# Designing a minibinder for an Archaeoglobi ferredoxin domain protein

The target is a (2Fe-2S) ferredoxin domain-containing protein from Archaeoglobi.

Target sequence, possibly a single domain of the protein: MRIGIKYCGGCNESYKREMIEEILKRELKNCQFFYSNNADLIVCISGCKKGCAAEKVSGNFVHFDEWVGEDKVLTKIKAKLSELLRS

Starting binder sequence: DYLARLAALRDLVENSKISPSFRREILNQMDKNERTMRKIMAVPPGSKERRRLERKFRRQNARLVRLLDRFIAAQ

Folding the sequences together gives this model.
């Protein structure tokens, strides 16, 4: 499965966004990761509540704009991947 | 594609801390769904056999999704 990582470019970061990417790469070893909007799932990671990384994203995506802890990161991904099995 | 989505979820299930019996139940259903999908891919589009397998797959996928809803809630 192809996973696109998208950061916003201009936010003052309120948390280390790279922690989310690291968790996903660790737990999803059979996925390919790209810095691209051309993927099966886009993971939008904003540094602040402006949510800039999710702007104009179409298709299947999840959005993070704050640090929610590892368990909630994984729960959100599990929920989205389960949703994708329905379609 | 479906098999790629299934493989990603299989990783999350295998790495989870749910009971061994519940993990086995989910993984067994994933195996059933994968086998049926591979059979679908091996028959001509539009054939009676493909339509039969697709109906079977829809039931299997509904079961898997219900198991995954329980999996997500177990956190």

Every structure and binding outcome described here is a computational prediction, and none has been measured.

## The binder's third helix

The first trial changes binder isoleucine 72 to tyrosine. Ile72, in the third helix, rests against the target's Lys78 and Ala79. The result is a large predicted loss, and the starting design remains the current lead. The variant cannot be placed reliably on the target, so its contacts are unknown. A long, rigid ring may not fit where the compact isoleucine sits.

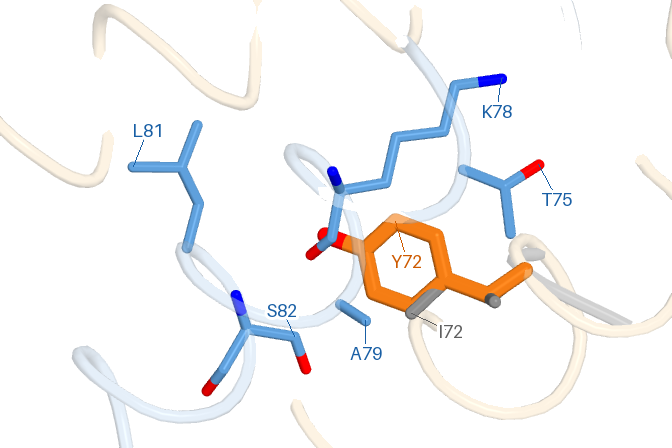
Isoleucine 72 to tyrosine, overlaid on the earlier pose near target Thr75, Lys78, Ala79 and Ser82, with the old side chain gray, the new one orange and target residues blue. In every panel, a dashed line is a polar contact in that particular model; a bond that most other predictions lack is treated as absent in the text.

Trial 2 changes asparagine 61 to glutamine, in the same helix. Asn61 forms a hydrogen bond with the backbone of target Leu85. Predicted affinity is higher, and this variant becomes the current lead. Gln61 keeps the bond, while binder Arg5 and Leu6 gain contact with Leu85 and binder Leu68 leaves target Ser82. The longer side chain may let the helices settle more comfortably around Leu85.

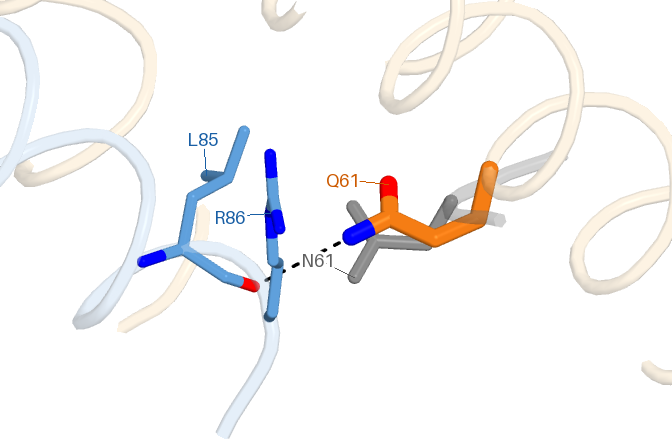
Asparagine 61 to glutamine, beside target Leu85 and Arg86.

## The surface around target Leu81 and Leu85

Trial 3 changes leucine 9 to phenylalanine. From the binder's first helix, Leu9 meets the target's Leu81 and Leu85. Predicted affinity falls, and Leu9 stays. The ring keeps both partners and adds target Ser82, but among other shifts, binder Arg5 loses target Leu85 and binder Leu12 loses target Glu27. The extra bulk probably disturbs the fit of its neighbors.

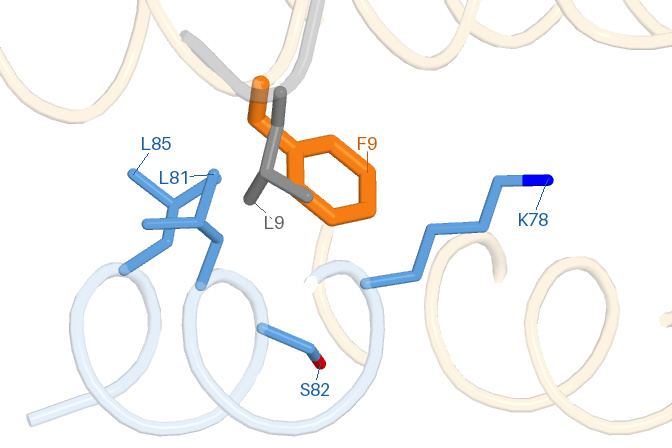
Leucine 9 to phenylalanine, among target Lys78, Leu81, Ser82 and Leu85.

Trial 4 combines arginine 5 to alanine with lysine 17 to tyrosine. Arg5 lies against target Leu84 and Leu85 and hydrogen-bonds to Ser87 and the Leu84 backbone. Lys17, in a binder loop, has no lasting target contact. The pair gives a predicted loss and is dropped. Ala5 reaches only Leu85, and Tyr17 finds no steady partner. Shortening residue 5 is the likelier cause, though neither mutation is tested alone.

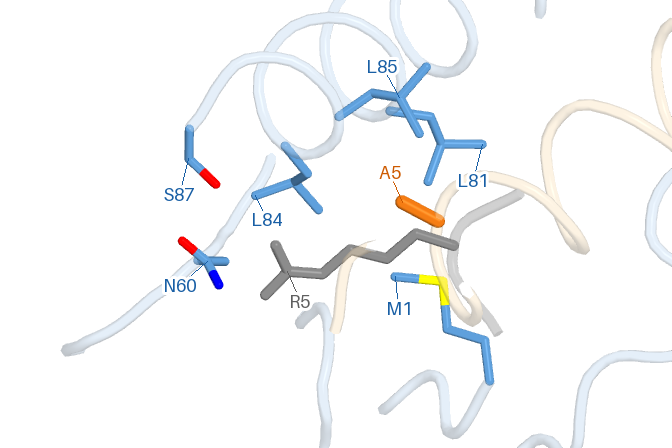
Arginine 5 to alanine, near target Met1, Leu81, Leu84, Leu85 and Ser87.

Trial 5 changes arginine 5 to isoleucine and valine 65 to methionine. Arg5 has the contacts just described, and Val65, in the third helix, touches target Arg86. A predicted gain follows, and both mutations join Gln61 in the current lead. Ile5 gives up the hydrogen bonds but contacts target Met1, Leu81, Leu84 and Leu85, a nonpolar cluster that plausibly suits it better than a charged residue. Met65 spans target Ser82 and Arg86. Either mutation, or both, could be responsible.

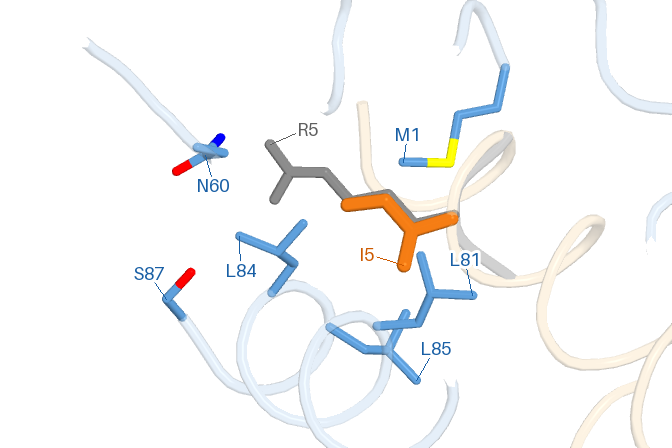
Arginine 5 to isoleucine, with target Met1, Leu81, Leu84, Leu85 and Ser87.

Trial 6 pairs isoleucine 5 to methionine with asparagine 15 to threonine. Ile5 sits in that nonpolar cluster, while Asn15 hydrogen-bonds to the backbone of target Glu27. Predicted affinity is essentially unchanged, and the current lead stands. Met5 retains target Met1, Leu84 and Leu85 but not Leu81, and Thr15 also bonds to Glu27. Both replacements preserve the general chemistry of their positions, which may explain the tolerance.

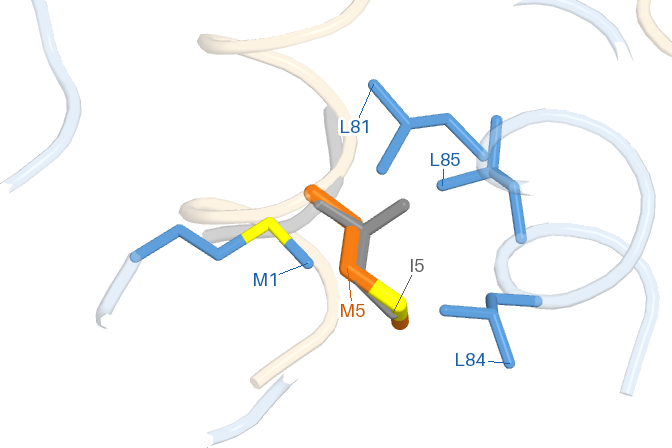
Isoleucine 5 to methionine, facing target Met1, Leu81, Leu84 and Leu85.

## The flanks near target Met1, Lys78 and Leu85

Trial 7 changes glutamine 61 to methionine and phenylalanine 71 to glutamine. Gln61 bonds to the target's Leu85 backbone, and Phe71, in the third helix, lies against target Lys78. There is no clear predicted gain or loss, so neither is kept. Met61 trades the hydrogen bond for nonpolar contact with Leu85, and Gln71 still touches Lys78. Since methionine and glutamine are both longer than asparagine, reach may matter more at position 61 than the bond.

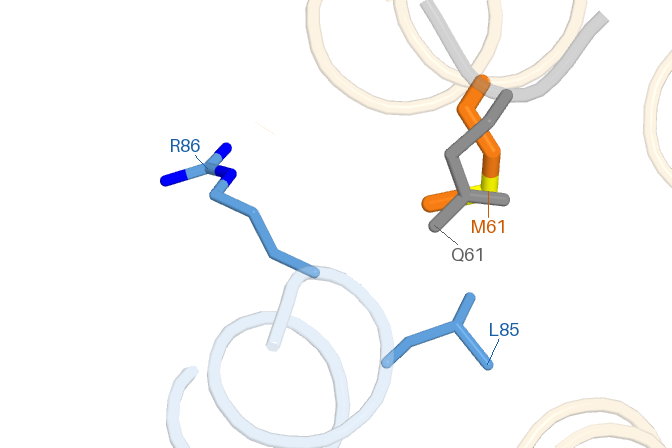
Glutamine 61 to methionine, next to target Leu85 and Arg86.

Trial 8 makes two mutations near the binder's N-terminus, tyrosine 2 to histidine and alanine 4 to valine. Tyr2 touches target Leu85, and Ala4 touches target Met1. Predicted affinity holds level, and the pair is set aside. Each new residue keeps its predecessor's partner, while Met1 exchanges contact with binder Ile5 for binder Ala8. The interface seems to rearrange a little without net benefit.

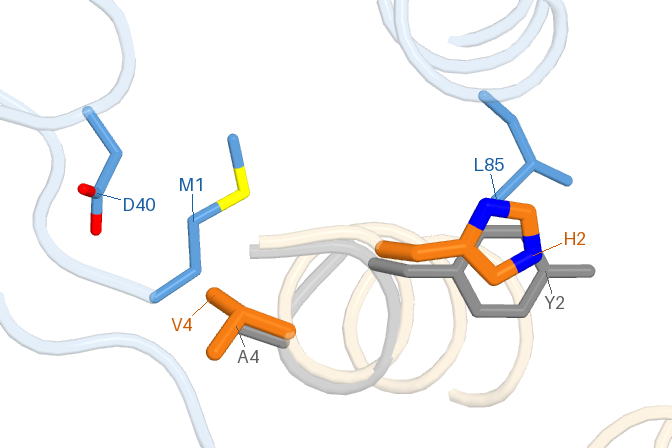
Alanine 4 to valine and tyrosine 2 to histidine, with target Met1, Asp40 and Leu85.

Trial 9 changes alanine 4 to lysine, again at the contact with target Met1. The prediction hardly moves, so Ala4 remains. Lys4 touches Met1, which loses binder Ile5, and forms no salt bridge with the nearby target Asp40. The position is probably open enough for a charged tip to stay in water.

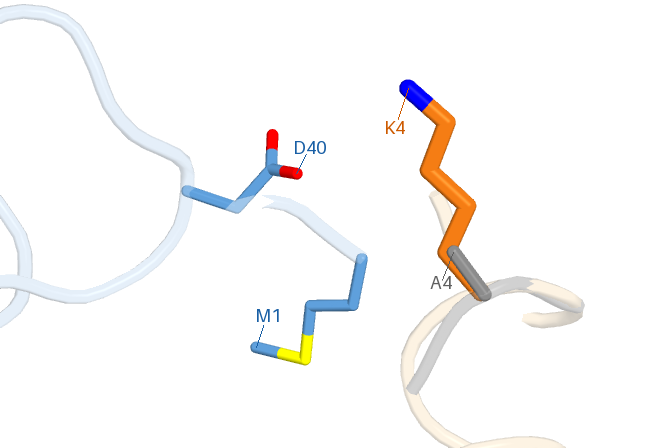
Alanine 4 to lysine, near target Met1 and Asp40.

## Around target Glu27, Lys78 and Arg86

Trial 10 changes leucine 12 to aspartate. Leu12, in the first helix, nestles among the target's Glu27, Leu28 and Lys78. Predicted affinity is far lower, and the mutation is rejected. Asp12 retains only Lys78, and binder Ile5 also loses target Leu81. Leucine can cover both Leu28 and the carbon portions of the charged side chains. A short carboxylate does this poorly, is costly to bury and may be repelled by Glu27.

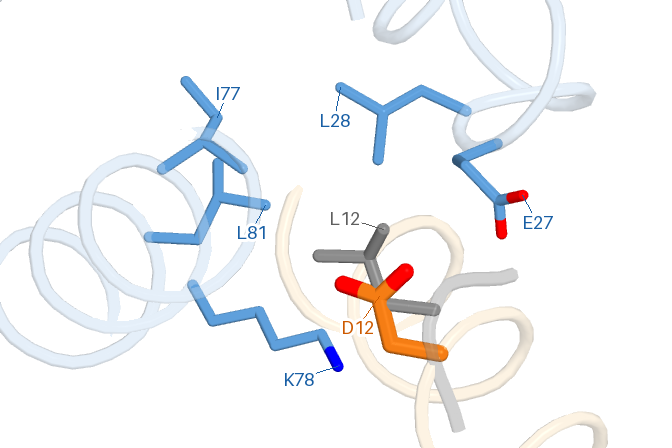
Leucine 12 to aspartate, among target Glu27, Leu28, Ile77, Lys78 and Leu81.

Trial 11 changes aspartate 69 to glutamate. Asp69, in the third helix, forms a salt bridge with target Arg86. Predicted affinity stays about the same, and the current lead keeps Asp69. Glu69 makes no persistent target contact, so the bridge disappears at no evident cost. Exposed charge pairs often contribute little because water competes for both partners, and that may apply here.

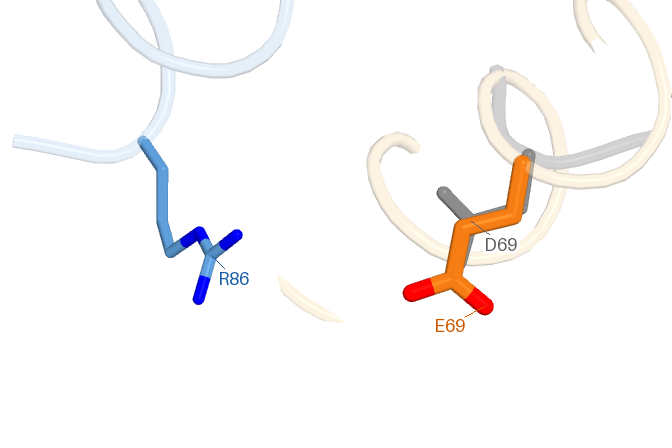
Aspartate 69 to glutamate, opposite target Arg86.

Trial 12 changes phenylalanine 71 to tryptophan, enlarging the ring that lies against target Lys78. The modelled outcome is neutral, and Phe71 stays. Trp71 touches the same lysine and nothing new, suggesting that its added surface has nothing further to cover.

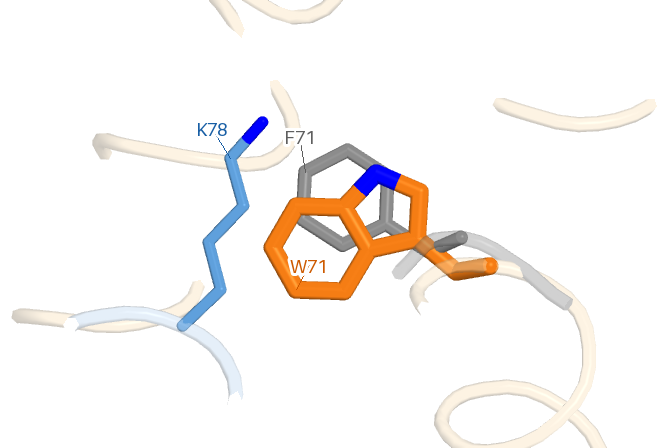
Phenylalanine 71 to tryptophan, against target Lys78.

## The rim near target Met1, Asn30 and Lys78

Trial 13 changes alanine 4 to glutamate, at the binder position that touches target Met1. Predicted affinity is neither appreciably higher nor lower, and the mutation is not adopted. Glu4 keeps Met1 and brings its negative charge close to target Asp40. With lysine and glutamate both tolerated, charge appears to count for little here.

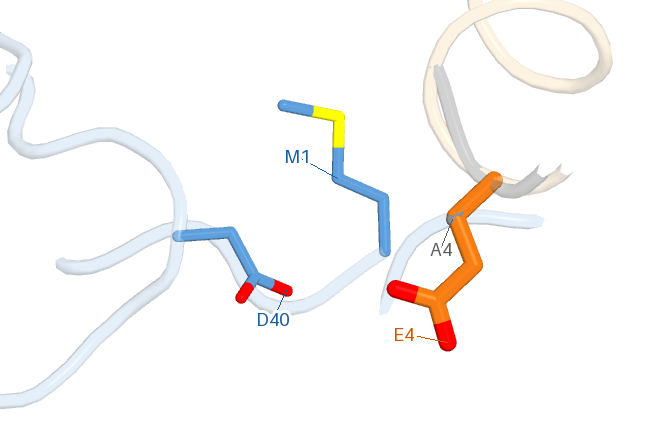
Alanine 4 to glutamate, near target Met1 and Asp40.

Trial 14 changes phenylalanine 71 to tyrosine, adding a hydroxyl to the ring beside target Lys78. The variant ties with the current lead in predicted affinity and does not replace it. Tyr71 keeps the contact and adds a hydrogen bond to Lys78, but binder Asn15 loses its bond to target Glu27 and binder Met65 leaves target Ser82. The new bond may be offset, or simply worth little.

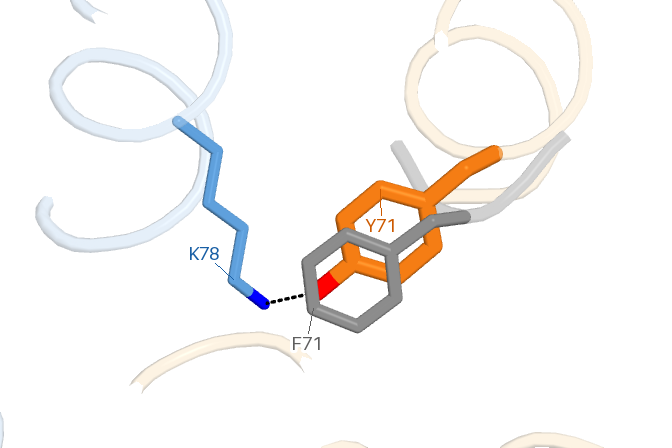
Phenylalanine 71 to tyrosine, beside target Lys78.

Trial 15 combines aspartate 11 to histidine with phenylalanine 71 to aspartate. Asp11, in the first helix, touches target Leu28 and hydrogen-bonds to the side chain and backbone of target Asn30. Phe71 lies on target Lys78. Predicted affinity shows no real change, and both original residues stay. His11 touches Asn30 without those bonds, although the backbone of binder Ala7 now bonds to it. Binder Asp71 gains a salt bridge to Lys78. The effects may cancel, or each may be small.

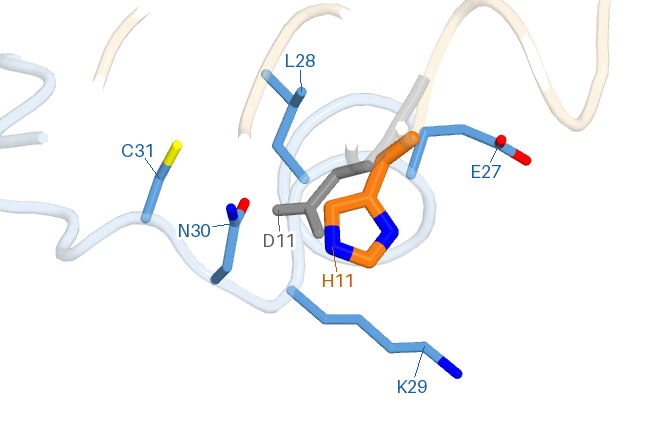
Aspartate 11 to histidine, alongside target Glu27, Leu28, Lys29, Asn30 and Cys31.

## The binder's ends and the start of its first helix

Trial 16 changes tyrosine 2 to arginine and leucine 6 to tryptophan. Both original residues touch target Leu85. The predicted loss is large, and the pair is discarded. Arg2 and Trp6 both still contact Leu85, and Arg2 adds a hydrogen bond to its backbone, so the contacts do not explain the drop. The bulky tryptophan or the new charge could strain the binder, but this trial cannot separate them.

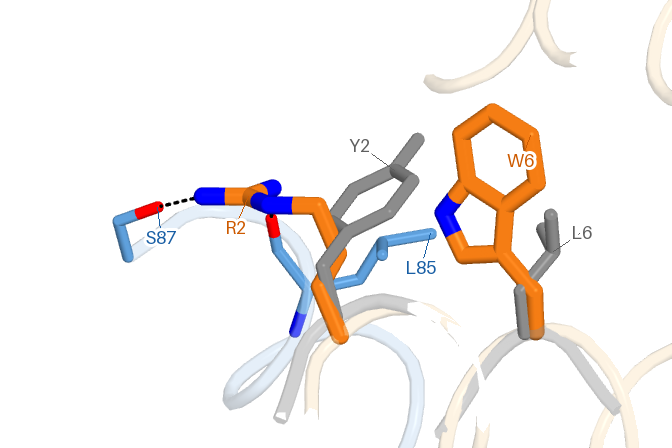
Tyrosine 2 to arginine and leucine 6 to tryptophan, by target Leu85 and Ser87.

Trial 17 pairs tyrosine 2 to phenylalanine with alanine 4 to leucine, at the contacts with target Leu85 and Met1 respectively. Predicted affinity is comparable, leaving the current lead in place. Phe2 keeps Leu85, so the tyrosine hydroxyl seems dispensable. Leu4 only grazes target Met1 and Asp40, and binder Ile5 loses Met1. The larger side chain apparently finds no pocket to fill.

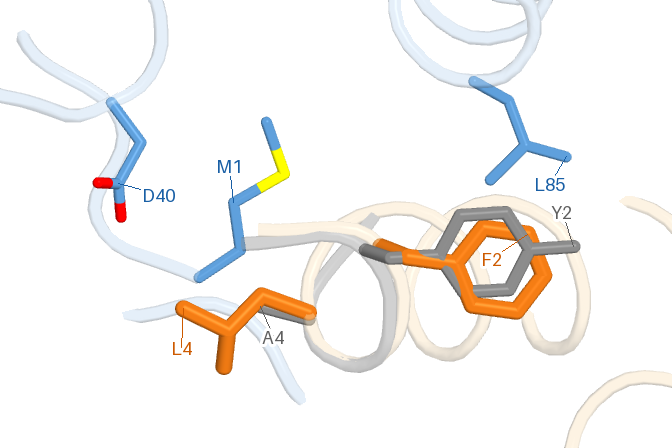
Alanine 4 to leucine and tyrosine 2 to phenylalanine, with target Met1, Asp40 and Leu85.

Trial 18 changes glutamine 75 to threonine at the binder's C-terminus. Gln75 only brushes the target's Asp71, Thr75 and Lys78. No predicted gain or loss emerges, and Gln75 is retained. The new threonine hydrogen-bonds to Lys78, but a bond from a presumably mobile chain end may add little.

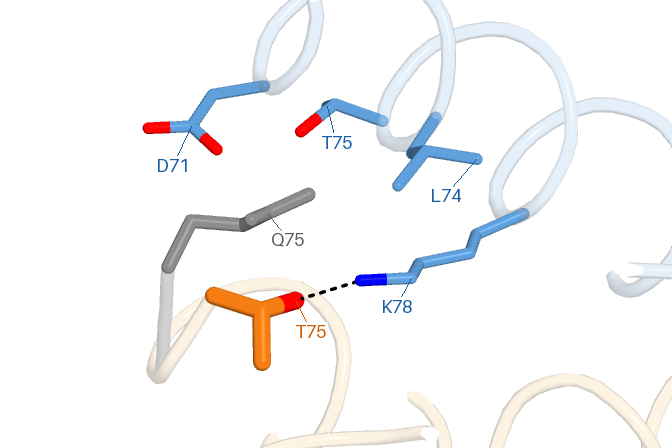
Binder glutamine 75 to threonine, near target Asp71, Leu74, Thr75 and Lys78.

Trial 19 changes alanine 8 to phenylalanine and leucine 9 to lysine. Ala8 lightly touches the target's Met1, Leu28, Cys31 and Leu81, while Leu9 rests on Leu81 and Leu85. Predicted affinity drops sharply, and neither mutation is kept. The binder adopts a different pose, with Phe8 skimming target Asp40, Asn60 and Leu84. Lys9 loses Leu81, still touches Leu85 and bonds to the backbones of Leu85 and Ser87. Crowding at position 8, a charge on the nonpolar surface, or both may displace the helix.

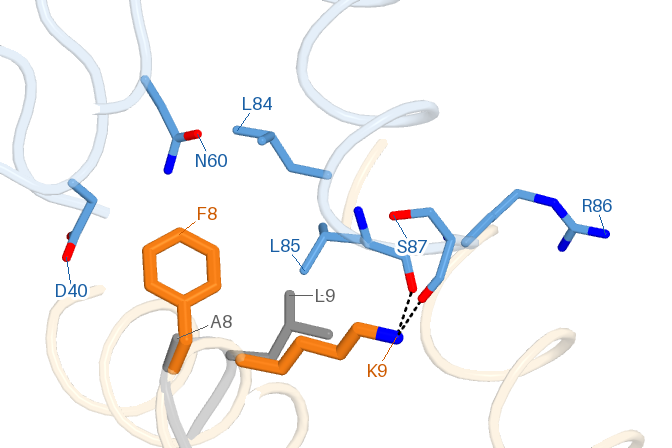
Leucine 9 to lysine and alanine 8 to phenylalanine, with the old binder overlaid on the new pose near target Asp40, Asn60, Leu84, Leu85 and Ser87.

## The complete interface

The best design overall is the lead from trial 5, carrying asparagine 61 to glutamine, arginine 5 to isoleucine and valine 65 to methionine. Its predicted affinity is far higher than that of the starting design, and its interface is modelled with confidence.

Final binder sequence: DYLAILAALRDLVENSKISPSFRREILNQMDKNERTMRKIMAVPPGSKERRRLERKFRRQQARLMRLLDRFIAAQ

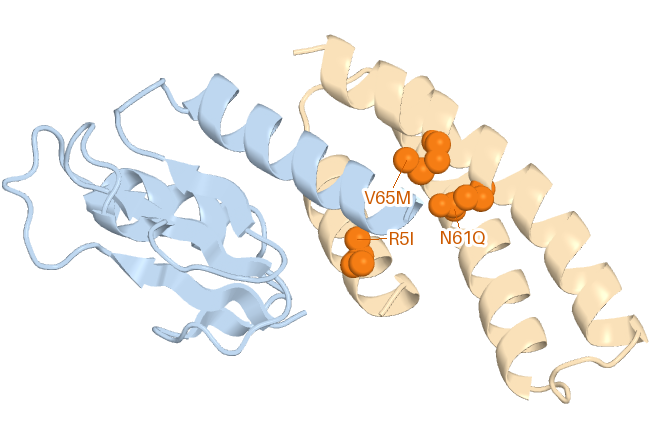
The final complex, with the target pale blue, the binder pale orange and the side chains that differ from the start as orange spheres.

The predictions favor a binder that covers the target's Leu81, Leu84, Leu85 and Leu28 with medium-sized nonpolar side chains. In the first helix, this means isoleucine or methionine at position 5 and leucine at 9 and 12, with leucine best left at 6 and alanine at 8. In the third helix, they favor glutamine, or possibly methionine, at 61 beside target Leu85, and a compact isoleucine at 72 against target Lys78. Methionine at 65, across target Ser82 and Arg86, belongs to the best combination, though its own share is unknown.

The rim is more permissive. Binder positions 4 and 71 accept varied sizes and charges, and position 2 accepts several kinds of ring. Added polar bonds to target Lys78 bring no predicted gain, and the salt bridge to target Arg86 appears dispensable.

The predictions disfavor aspartate at binder position 12 and aromatic rings at 9 and 72. They also disfavor three pairs of mutations: Ala5 with Tyr17, Arg2 with Trp6, and Phe8 with Lys9. Overall, this target appears to reward a close nonpolar fit more than added bulk or extra hydrogen bonds.